The target is a DinB family protein from Gammaproteobacteria, possibly a single domain of it. The site combines a helix near the N-terminus with the loops and short helical turn at the C-terminal end. The binder is a 120-residue nanobody, numbered sequentially along its chain.

Target sequence: MISQEYCQKLAVYHSLMNQQLYSACEKLSDNERKEDNKLFFKSIHGTLNHLLFGDIAWLSRFLQKENEIPDIGQELYSDYYDLWQARKEWDQKLLDWSATVEHEWLASDFTFTSKVDQSTRTRPAWLLVSHLFNHGTHHRGQLTTILSQYDIDYGVTDIPFLIVE

Starting nanobody: QVQLQESGGGLVQPGGSLRLSCAASGLISPFDIMSWYRQAPGKERELVATTYIVNPLTQYADSVKGRFTISRDNAKNTVSLQMNSLKPEDTAVYYCNLFSSSSRGAQDYWGQGTQVTVSS

Co-folded model of the target and the binder:
């Protein structure tokens, strides 16, 4: 089971990595960000939209606002800087949430409806929070591969170097 | 090649305040991380506070939370540490650090340090 402190530190890491990647991706043209790189979500821009959607979906569930989750498959933002601004706002929402999450809630069961198949599932709350962070790292790894192919620096990614306390 | 120069250290009474400043020169990346560390006599160097260039986040050691505030001026490549409610245990040499972040490796740059003495 993960702790409130884990959630706080990983929310900081999540925000730092997202801003590092958006800063790195800014060095590409809009055409390059939207080019099909054969990623699961095709392009850098598509992957960035999916990352944001995943965070919106999970954090909205945790905040008891599941009715506010956008339809799956919808591109949230076509403009890179609109997408980046939304990324910053949702990263702040995640940070704010992580500061108040309680041990008792993390230890409890959480029921949600899957946007993929509309099924209802129940899982430990701490495991779903772990999934949010793991999902972020998974898709950011896809992006860093493409950035390396463009010879674009995206900074260090290791948690011990980014989270100092 | 980055060079760091600290200033603002000195002698202060318990409960007093000091503001440290660190000017960075050379090529600065948006991925660089700027921190203050301190080292008391006979002790290991320890982290005090961290700030990030591309992100407004800050991190603090537990021993200084609520008393110290790190801030940066990206236009001047300067990081500052406002130290309030100083205690004798804050006595140390304070070092500015720039952690140069690269996908190919990591590199630390250190200033020469500035002495902070909280009188007993």
């Amino acid at each position: 089971m993960i702790s409130q402190e884990y959630c706080q530190k990983l929310a900081v890491y999540h925000s730092l990595m997202n801003q590092q990647l958006y800063s790195a991706c800014e060095k590409l043209s809009d055409n390059e960000r939207k080019e099909d790189n054969k990623l699961f979500f095709k392009s850098i821009h598509g992957t960035l939209n999916h990352l944001l959607f995943g965070d919106i979906a999970w954090l909205s569930r945790f905040l008891q606002k599941e009715n506010e989750i956008p339809d799956i498959g919808q591109e949230l933002y076509s403009d890179y800087y609109d997408l980046w601004q939304a990324r910053k706002e949702w990263d702040q929402k995640l940070l704010d949430w992580s500061a108040t999450v309680e041990h008792e809630w993390l230890a409890s069961d959480f029921t949600f409806t899957s946007k993929v198949d509309q099924s209802t599932r129940t899982r430990p709350a701490w495991l779903l929070v772990s999934h949010l962070f793991n999902h972020g790292t998974h898709h950011r790894g896809q992006l860093t591969t493409i950035l390396s192919q463009y010879d674009i620096d995206y900074g260090v990614t290791d948690i011990p170097f980014l989270i100092v306390e | 090649q980055v060079q760091l120069q600290e200033s603002g250290g000195g002698l202060v009474q318990p409960g007093g305040s000091l503001r440290l400043s660190c000017a960075a020169s050379g090529l600065i990346s948006p991925f660089d991380i700027m921190s203050w560390y301190r080292q008391a006599p006979g002790k290991e160097r320890e982290l005090v506070a961290t700030t990030y260039i591309v992100n407004p986040l800050t991190q603090y050691a537990d021993s200084v939370k609520g008393r110290f505030t790190i801030s940066r001026d990206n236009a001047k490549n300067t990081v500052s540490l406002q130290m309030n409610s100083l205690k004798p245990e804050d006595t140390a040499v304070y070092y500015c650090n720039l952690f140069s972040s690269s996908s190919r490796g990591a590199q630390d740059y250190w200033g020469q340090g500035t002495q902070v003495t909280v009188s007993s």

At the start, the binder's CDR2 lies along target V12, S15, L16 and Q19, and F31 of CDR1 sits between target Q20 and the D153–G155 loop. CDR3 meets that loop and target V156 and F161, while binder I33, L47, T50 and Y52 cover the target's tail from L162 to E165.

All structures and binding outcomes here come from a prediction model, and none has been measured. Each variant is compared with its parent, the best design up to that point.

## Variant 1: S101T and A106V

With S101T and A106V in CDR3, predicted binding is improved. T101 keeps the serine's contact with target V156, and V106 reaches target F161, where alanine had no steady contact. Both add nonpolar bulk beside hydrophobic residues, which may outweigh the loss of binder N55's hydrogen bond to the target S15 backbone and binder L57's contact with target L95. Both substitutions are carried forward.

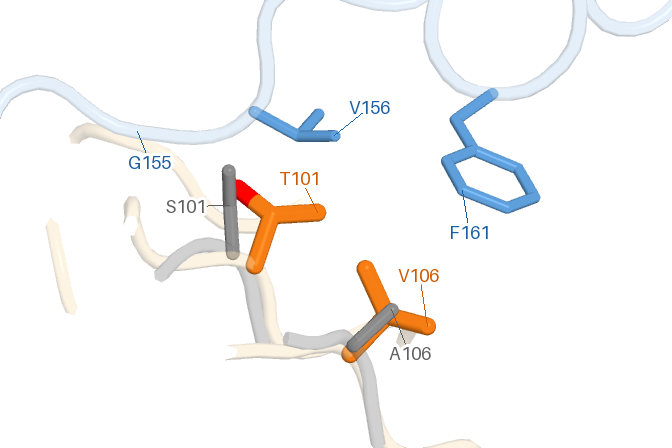
S101T and A106V near target G155, V156 and F161, with old side chains gray, new ones orange and target residues blue. Dashes in these pictures mark polar contacts in a single prediction; the text counts only contacts that most of the models share.

## Variant 2: F31L and V106P

F31L in CDR1 and V106P in CDR3 make the nanobody far less likely to bind, by the model. In the parent, F31 lies against target Q20, D153, Y154 and G155, and V106 against target F161. The variant cannot be placed reliably, so its contacts are unknown. Losing the broad ring or constraining CDR3 with proline could each be responsible. The parent stays.

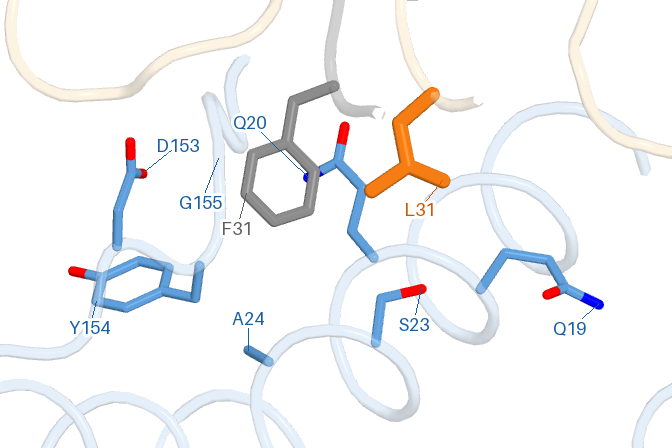
F31L beside target Q20, A24 and D153–G155.

## Variant 3: S103H

S103H, alone in CDR3, increases predicted affinity. The serine hydrogen-bonds to target D153 through both side chain and backbone, pairs backbones with target G155 and touches target Y154. Histidine preserves all of this and also packs against D153. The ring probably helps by covering more of the loop while remaining a polar partner for the aspartate. H103 joins the parent.

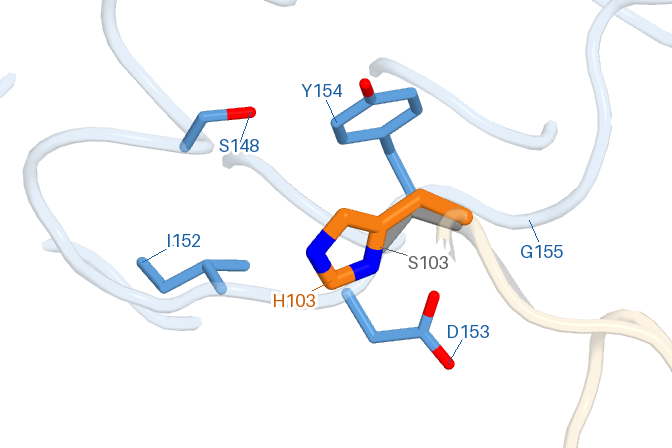
S103H beside target D153, Y154 and G155.

## Variant 4: F99L and T101D

Predicted binding is sharply reduced by F99L and T101D, both in CDR3. The parent sets F99 against target F161 and T101 against target V156, but the variant has no dependable pose. Aspartate puts a charge next to a hydrophobic residue and near an acidic loop, a plausible cost, though this pair cannot separate it from the smaller side chain at 99. Neither is kept.

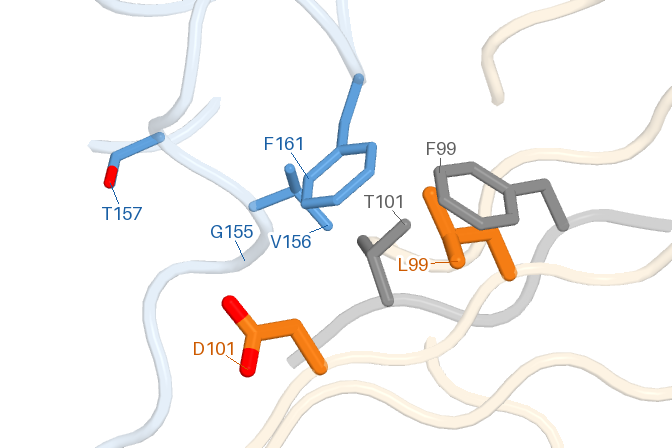
F99L and T101D near target V156 and F161.

## Variant 5: F31I and V54T

When F31I in CDR1 accompanies V54T in CDR2, predicted affinity decreases steeply. The model finds no convincing complex. Isoleucine may be a poor substitute for the ring spanning target Q20 and D153–G155, and threonine adds a hydroxyl where V54 rests on target Q19 and Q20. The parent is retained.

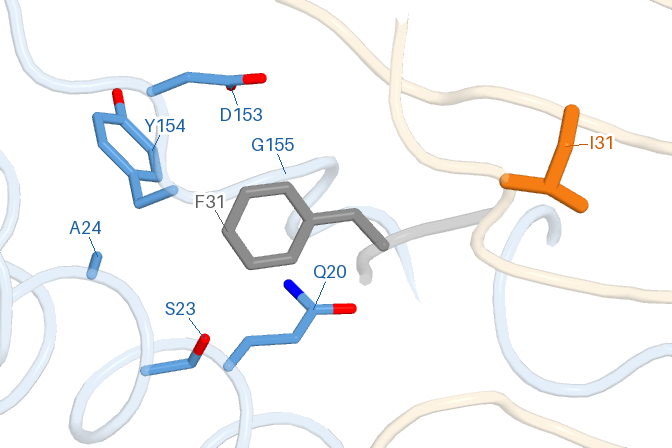
F31I, with the variant laid onto the earlier design's pose, near target Q20 and D153–G155.

## Variant 6: L57V and H103P

L57V in CDR2 with H103P in CDR3 is much less likely to bind, by the model. No reliable pose emerges. Valine has less reach than the leucine that touches target V12 and L16. Proline lacks both a backbone NH and a polar side chain, so it could not reproduce H103's hydrogen bonding to the target D153–G155 loop. Either could matter, and both are dropped.

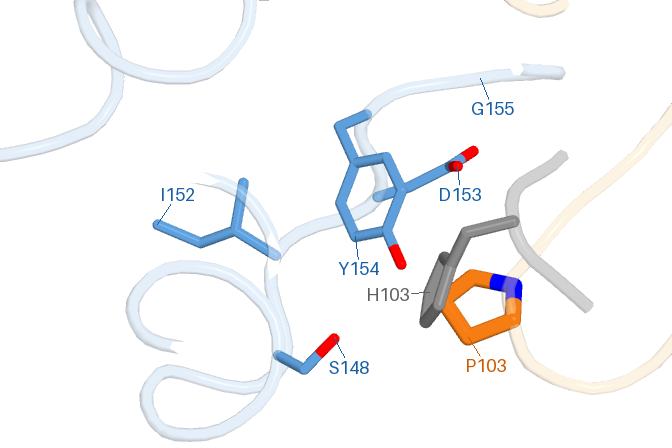
H103P beside target D153, Y154 and G155.

## Variant 7: F31V and L57I

For F31V in CDR1 and L57I in CDR2, predicted binding is greatly reduced. The binder's position becomes uncertain. Valine removes much of the surface F31 offers to target Q20 and D153–G155, whereas isoleucine keeps the size of the leucine facing target V12 and L16. That makes F31V the likelier cause, although it is not isolated. The parent stands.

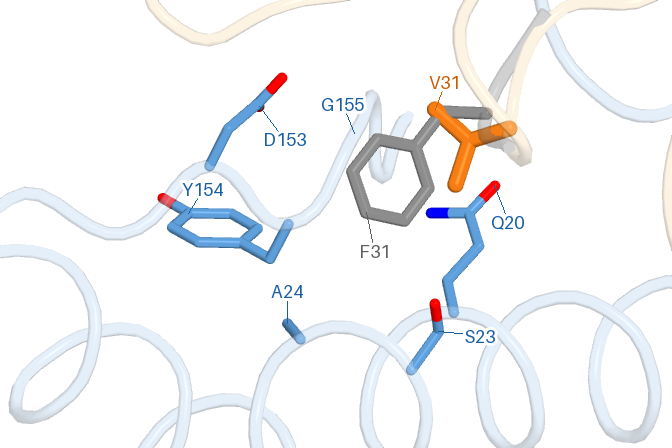
F31V, with the variant laid onto the earlier design's pose, near target Q20 and D153–G155.

## Variant 8: N55R and T101P

N55R in CDR2 and T101P in CDR3 bring a large decrease in predicted affinity. R55 keeps the asparagine's contact with target Q19, gives up target S15 and L16, and hydrogen-bonds to target Q92 and the K88 backbone. P101 still touches target V156, and binder S102 gains a hydrogen bond to target D153. These contacts do not explain so large a drop, though proline may strain CDR3. The variant is set aside.

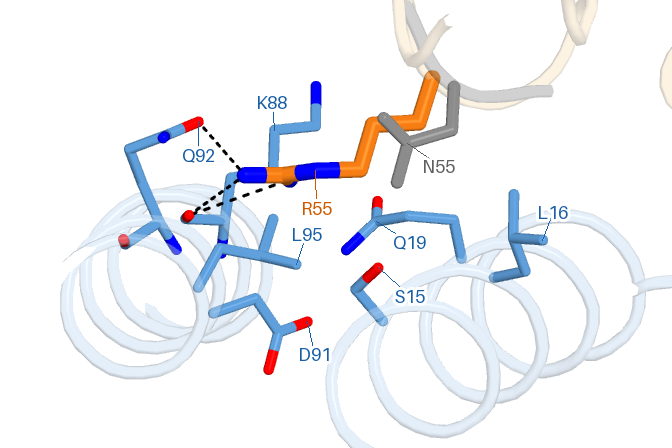
N55R among target S15, L16, Q19, K88 and Q92.

## Variant 9: F31L and F99I

The model makes F31L in CDR1 plus F99I in CDR3 far less likely to bind. Aliphatic side chains replace the rings facing target Q20 and D153–G155 on one side and target F161 on the other, and no trustworthy pose remains. F31L has now fared badly with different partners, which suggests that the ring at 31 matters. Neither substitution goes forward.

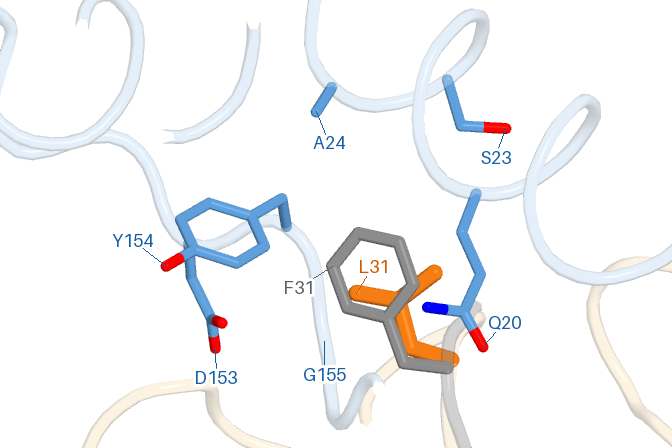
F31L near target Q20, S23, A24 and D153–G155.

## Variant 10: H103A and V106I

With H103A and V106I in CDR3, predicted binding is strongly reduced. I106 touches target F161 as valine does, but A103 has no steady contact, losing even the backbone hydrogen bonds to target D153 and G155. A polar side chain at 103 may be what holds the backbone against that loop, though a cost from the larger I106 cannot be excluded. The parent is unchanged.

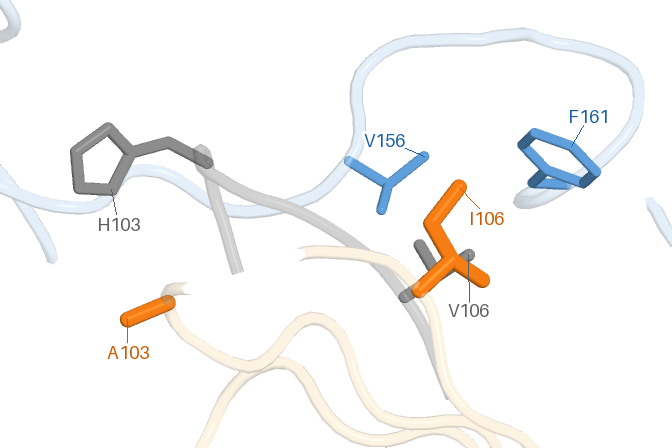
H103A and V106I, with the old binder laid onto the new pose and target V156 and F161 drawn.

## Variant 11: Y52V and V54A

Predicted affinity decreases markedly with Y52V and V54A in CDR2. In the parent, Y52 lies between target L16 and L162 and hydrogen-bonds to the L162 backbone, while V54 covers target Q19 and Q20. The variant yields no credible pose, perhaps because shrinking both side chains leaves too little surface against the helix. Both are discarded.

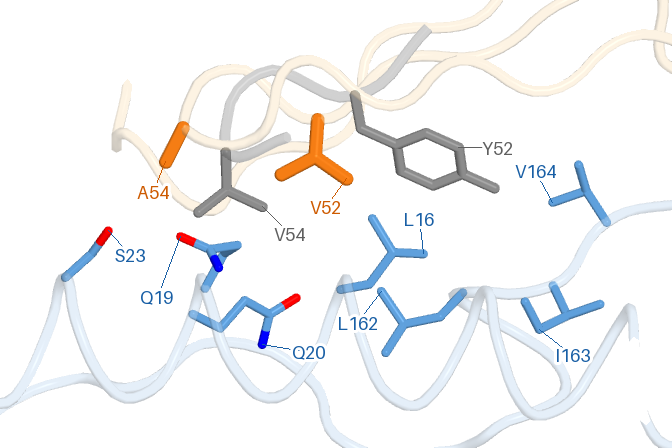
Y52V and V54A near target L16, Q19, Q20 and L162.

## Variant 12: S102R and G105W

S102R and G105W in CDR3 leave the binder much less likely to bind, by the model. The parent's S102 only grazes target D153, G155 and V156, and G105 has no steady contact. Arginine might seem suited to D153, but the model cannot settle on a complex. The added bulk may crowd the interface, or the loop may need glycine's flexibility. The parent stays.

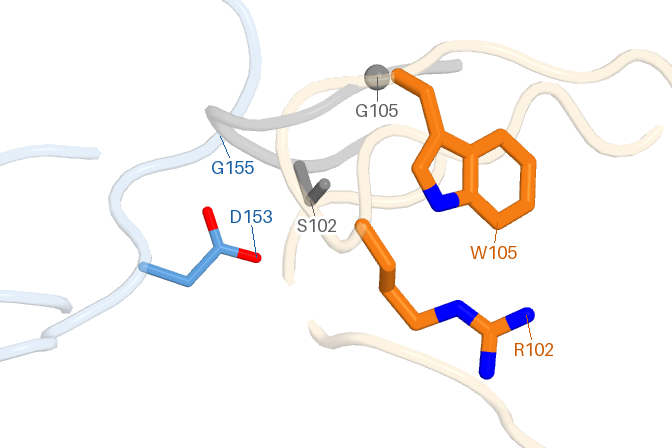
S102R and G105W near target D153 and G155.

## Variant 13: Y52F and N55S

Y52F and N55S in CDR2 improve predicted binding. F52 stays on target L16 but loses the tyrosine's packing and hydrogen bond with target L162. S55 merely brushes target L16, giving up the asparagine's hydrogen bond to target S15 and its contact with Q19.

Elsewhere, binder Q59 gains hydrogen bonds to the backbone of target L162 and V164, binder F31 reaches target A24, and binder I33 leaves L162. The interface appears to resettle, with Q59 taking over the hold on the tail. Both substitutions are kept, and neither can be credited alone.

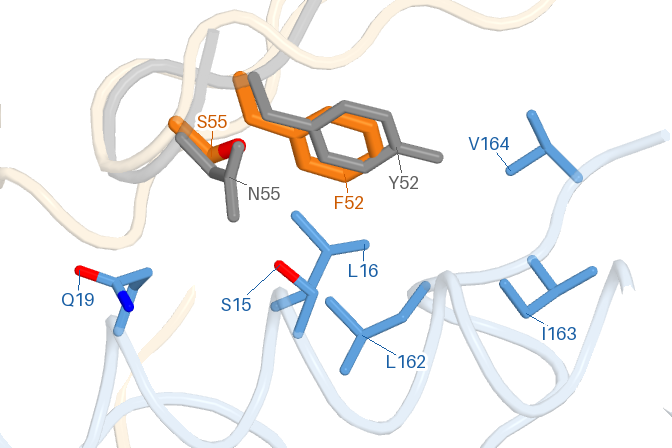
Y52F and N55S near target S15, L16, Q19 and L162–V164.

## Variant 14: L57I and F99L

With L57I in CDR2 and F99L in CDR3, predicted affinity increases. I57 touches target V12 and L16, where the parent's leucine now reaches only L16. L99 retains just a faint contact with target F161. A better fit on the helix may outweigh that loss, and both are carried forward.

Each also appears in a poorly scoring pair, variants 7 and 4. This points toward F31V and T101D as the problems there, although the parent has since changed.

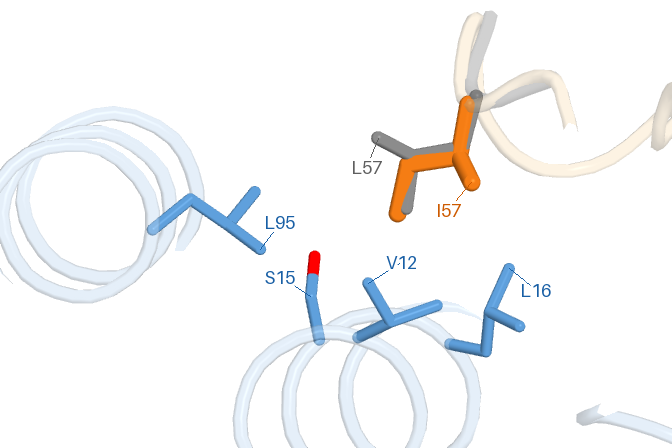
L57I beside target V12, S15, L16 and L95.

## Variant 15: S102T and Q107E

After S102T and Q107E in CDR3, predicted binding is essentially unchanged. T102 packs against target D153, which serine only grazes, while neither glutamine nor glutamate at 107 contacts the target steadily. The extra contact brings no evident net benefit, and the parent is retained.

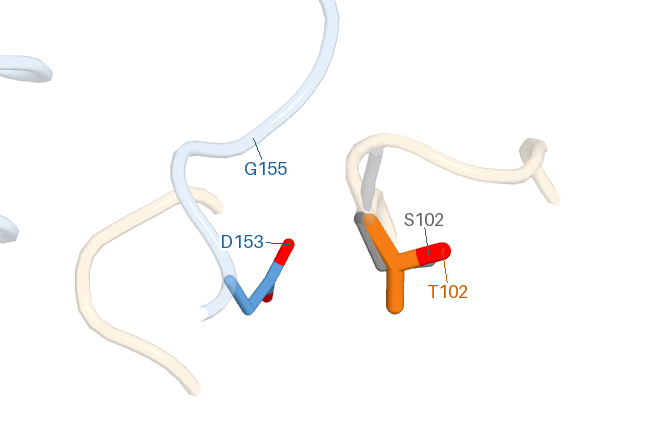
S102T beside target D153 and G155.

## The resulting design

The best design is variant 14, carrying Y52F, N55S, L57I, F99L, S101T, S103H and A106V. It is far more likely to bind than the starting nanobody, by the model, although its interface is predicted with only moderate confidence.

Final nanobody: QVQLQESGGGLVQPGGSLRLSCAASGLISPFDIMSWYRQAPGKERELVATTFIVSPITQYADSVKGRFTISRDNAKNTVSLQMNSLKPEDTAVYYCNLLSTSHRGVQDYWGQGTQVTVSS

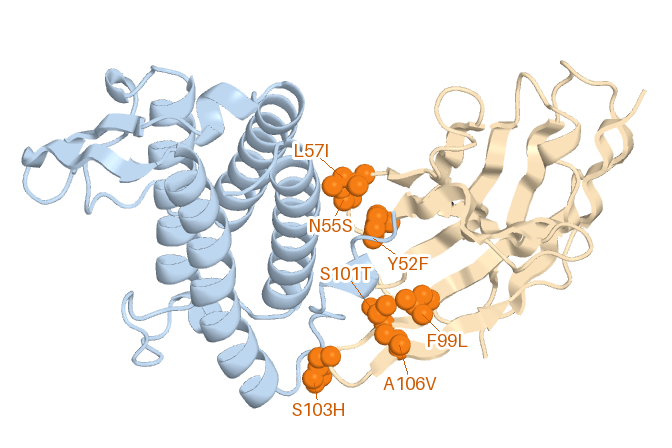
The final complex, with the target pale blue, the binder pale orange and side chains that differ from the start as orange spheres.

## What the target wants

The predictions favor an aromatic ring at binder position 31, against target Q20, A24 and D153–G155. Every aliphatic replacement fares badly, though always alongside another substitution. At 103 they favor histidine, which hydrogen-bonds to and packs on the same loop, and is the only gain traced to a single substitution.

Nonpolar contacts carry much of the rest. Binder F52 lies between target L16 and L162 in the final model, V54 rests on target Q19 and Q20, and I57 on target V12 and L16. Small branched side chains, T101 and V106, suit the target V156 and F161 patch, and leucine is tolerated at 99. On the target's tail, binder Q59 hydrogen-bonds to the backbone while binder L47 and T50 cover V164. Binder D62 sits close to the like-charged target E165, a possible weakness that remains untested.

With the caution that these come from paired substitutions, the predictions disfavor proline at 101, 103 or 106, aspartate at 101, alanine at 103, arginine at 55, shrinking 52 and 54 together, and adding large side chains at 102 and 105 together.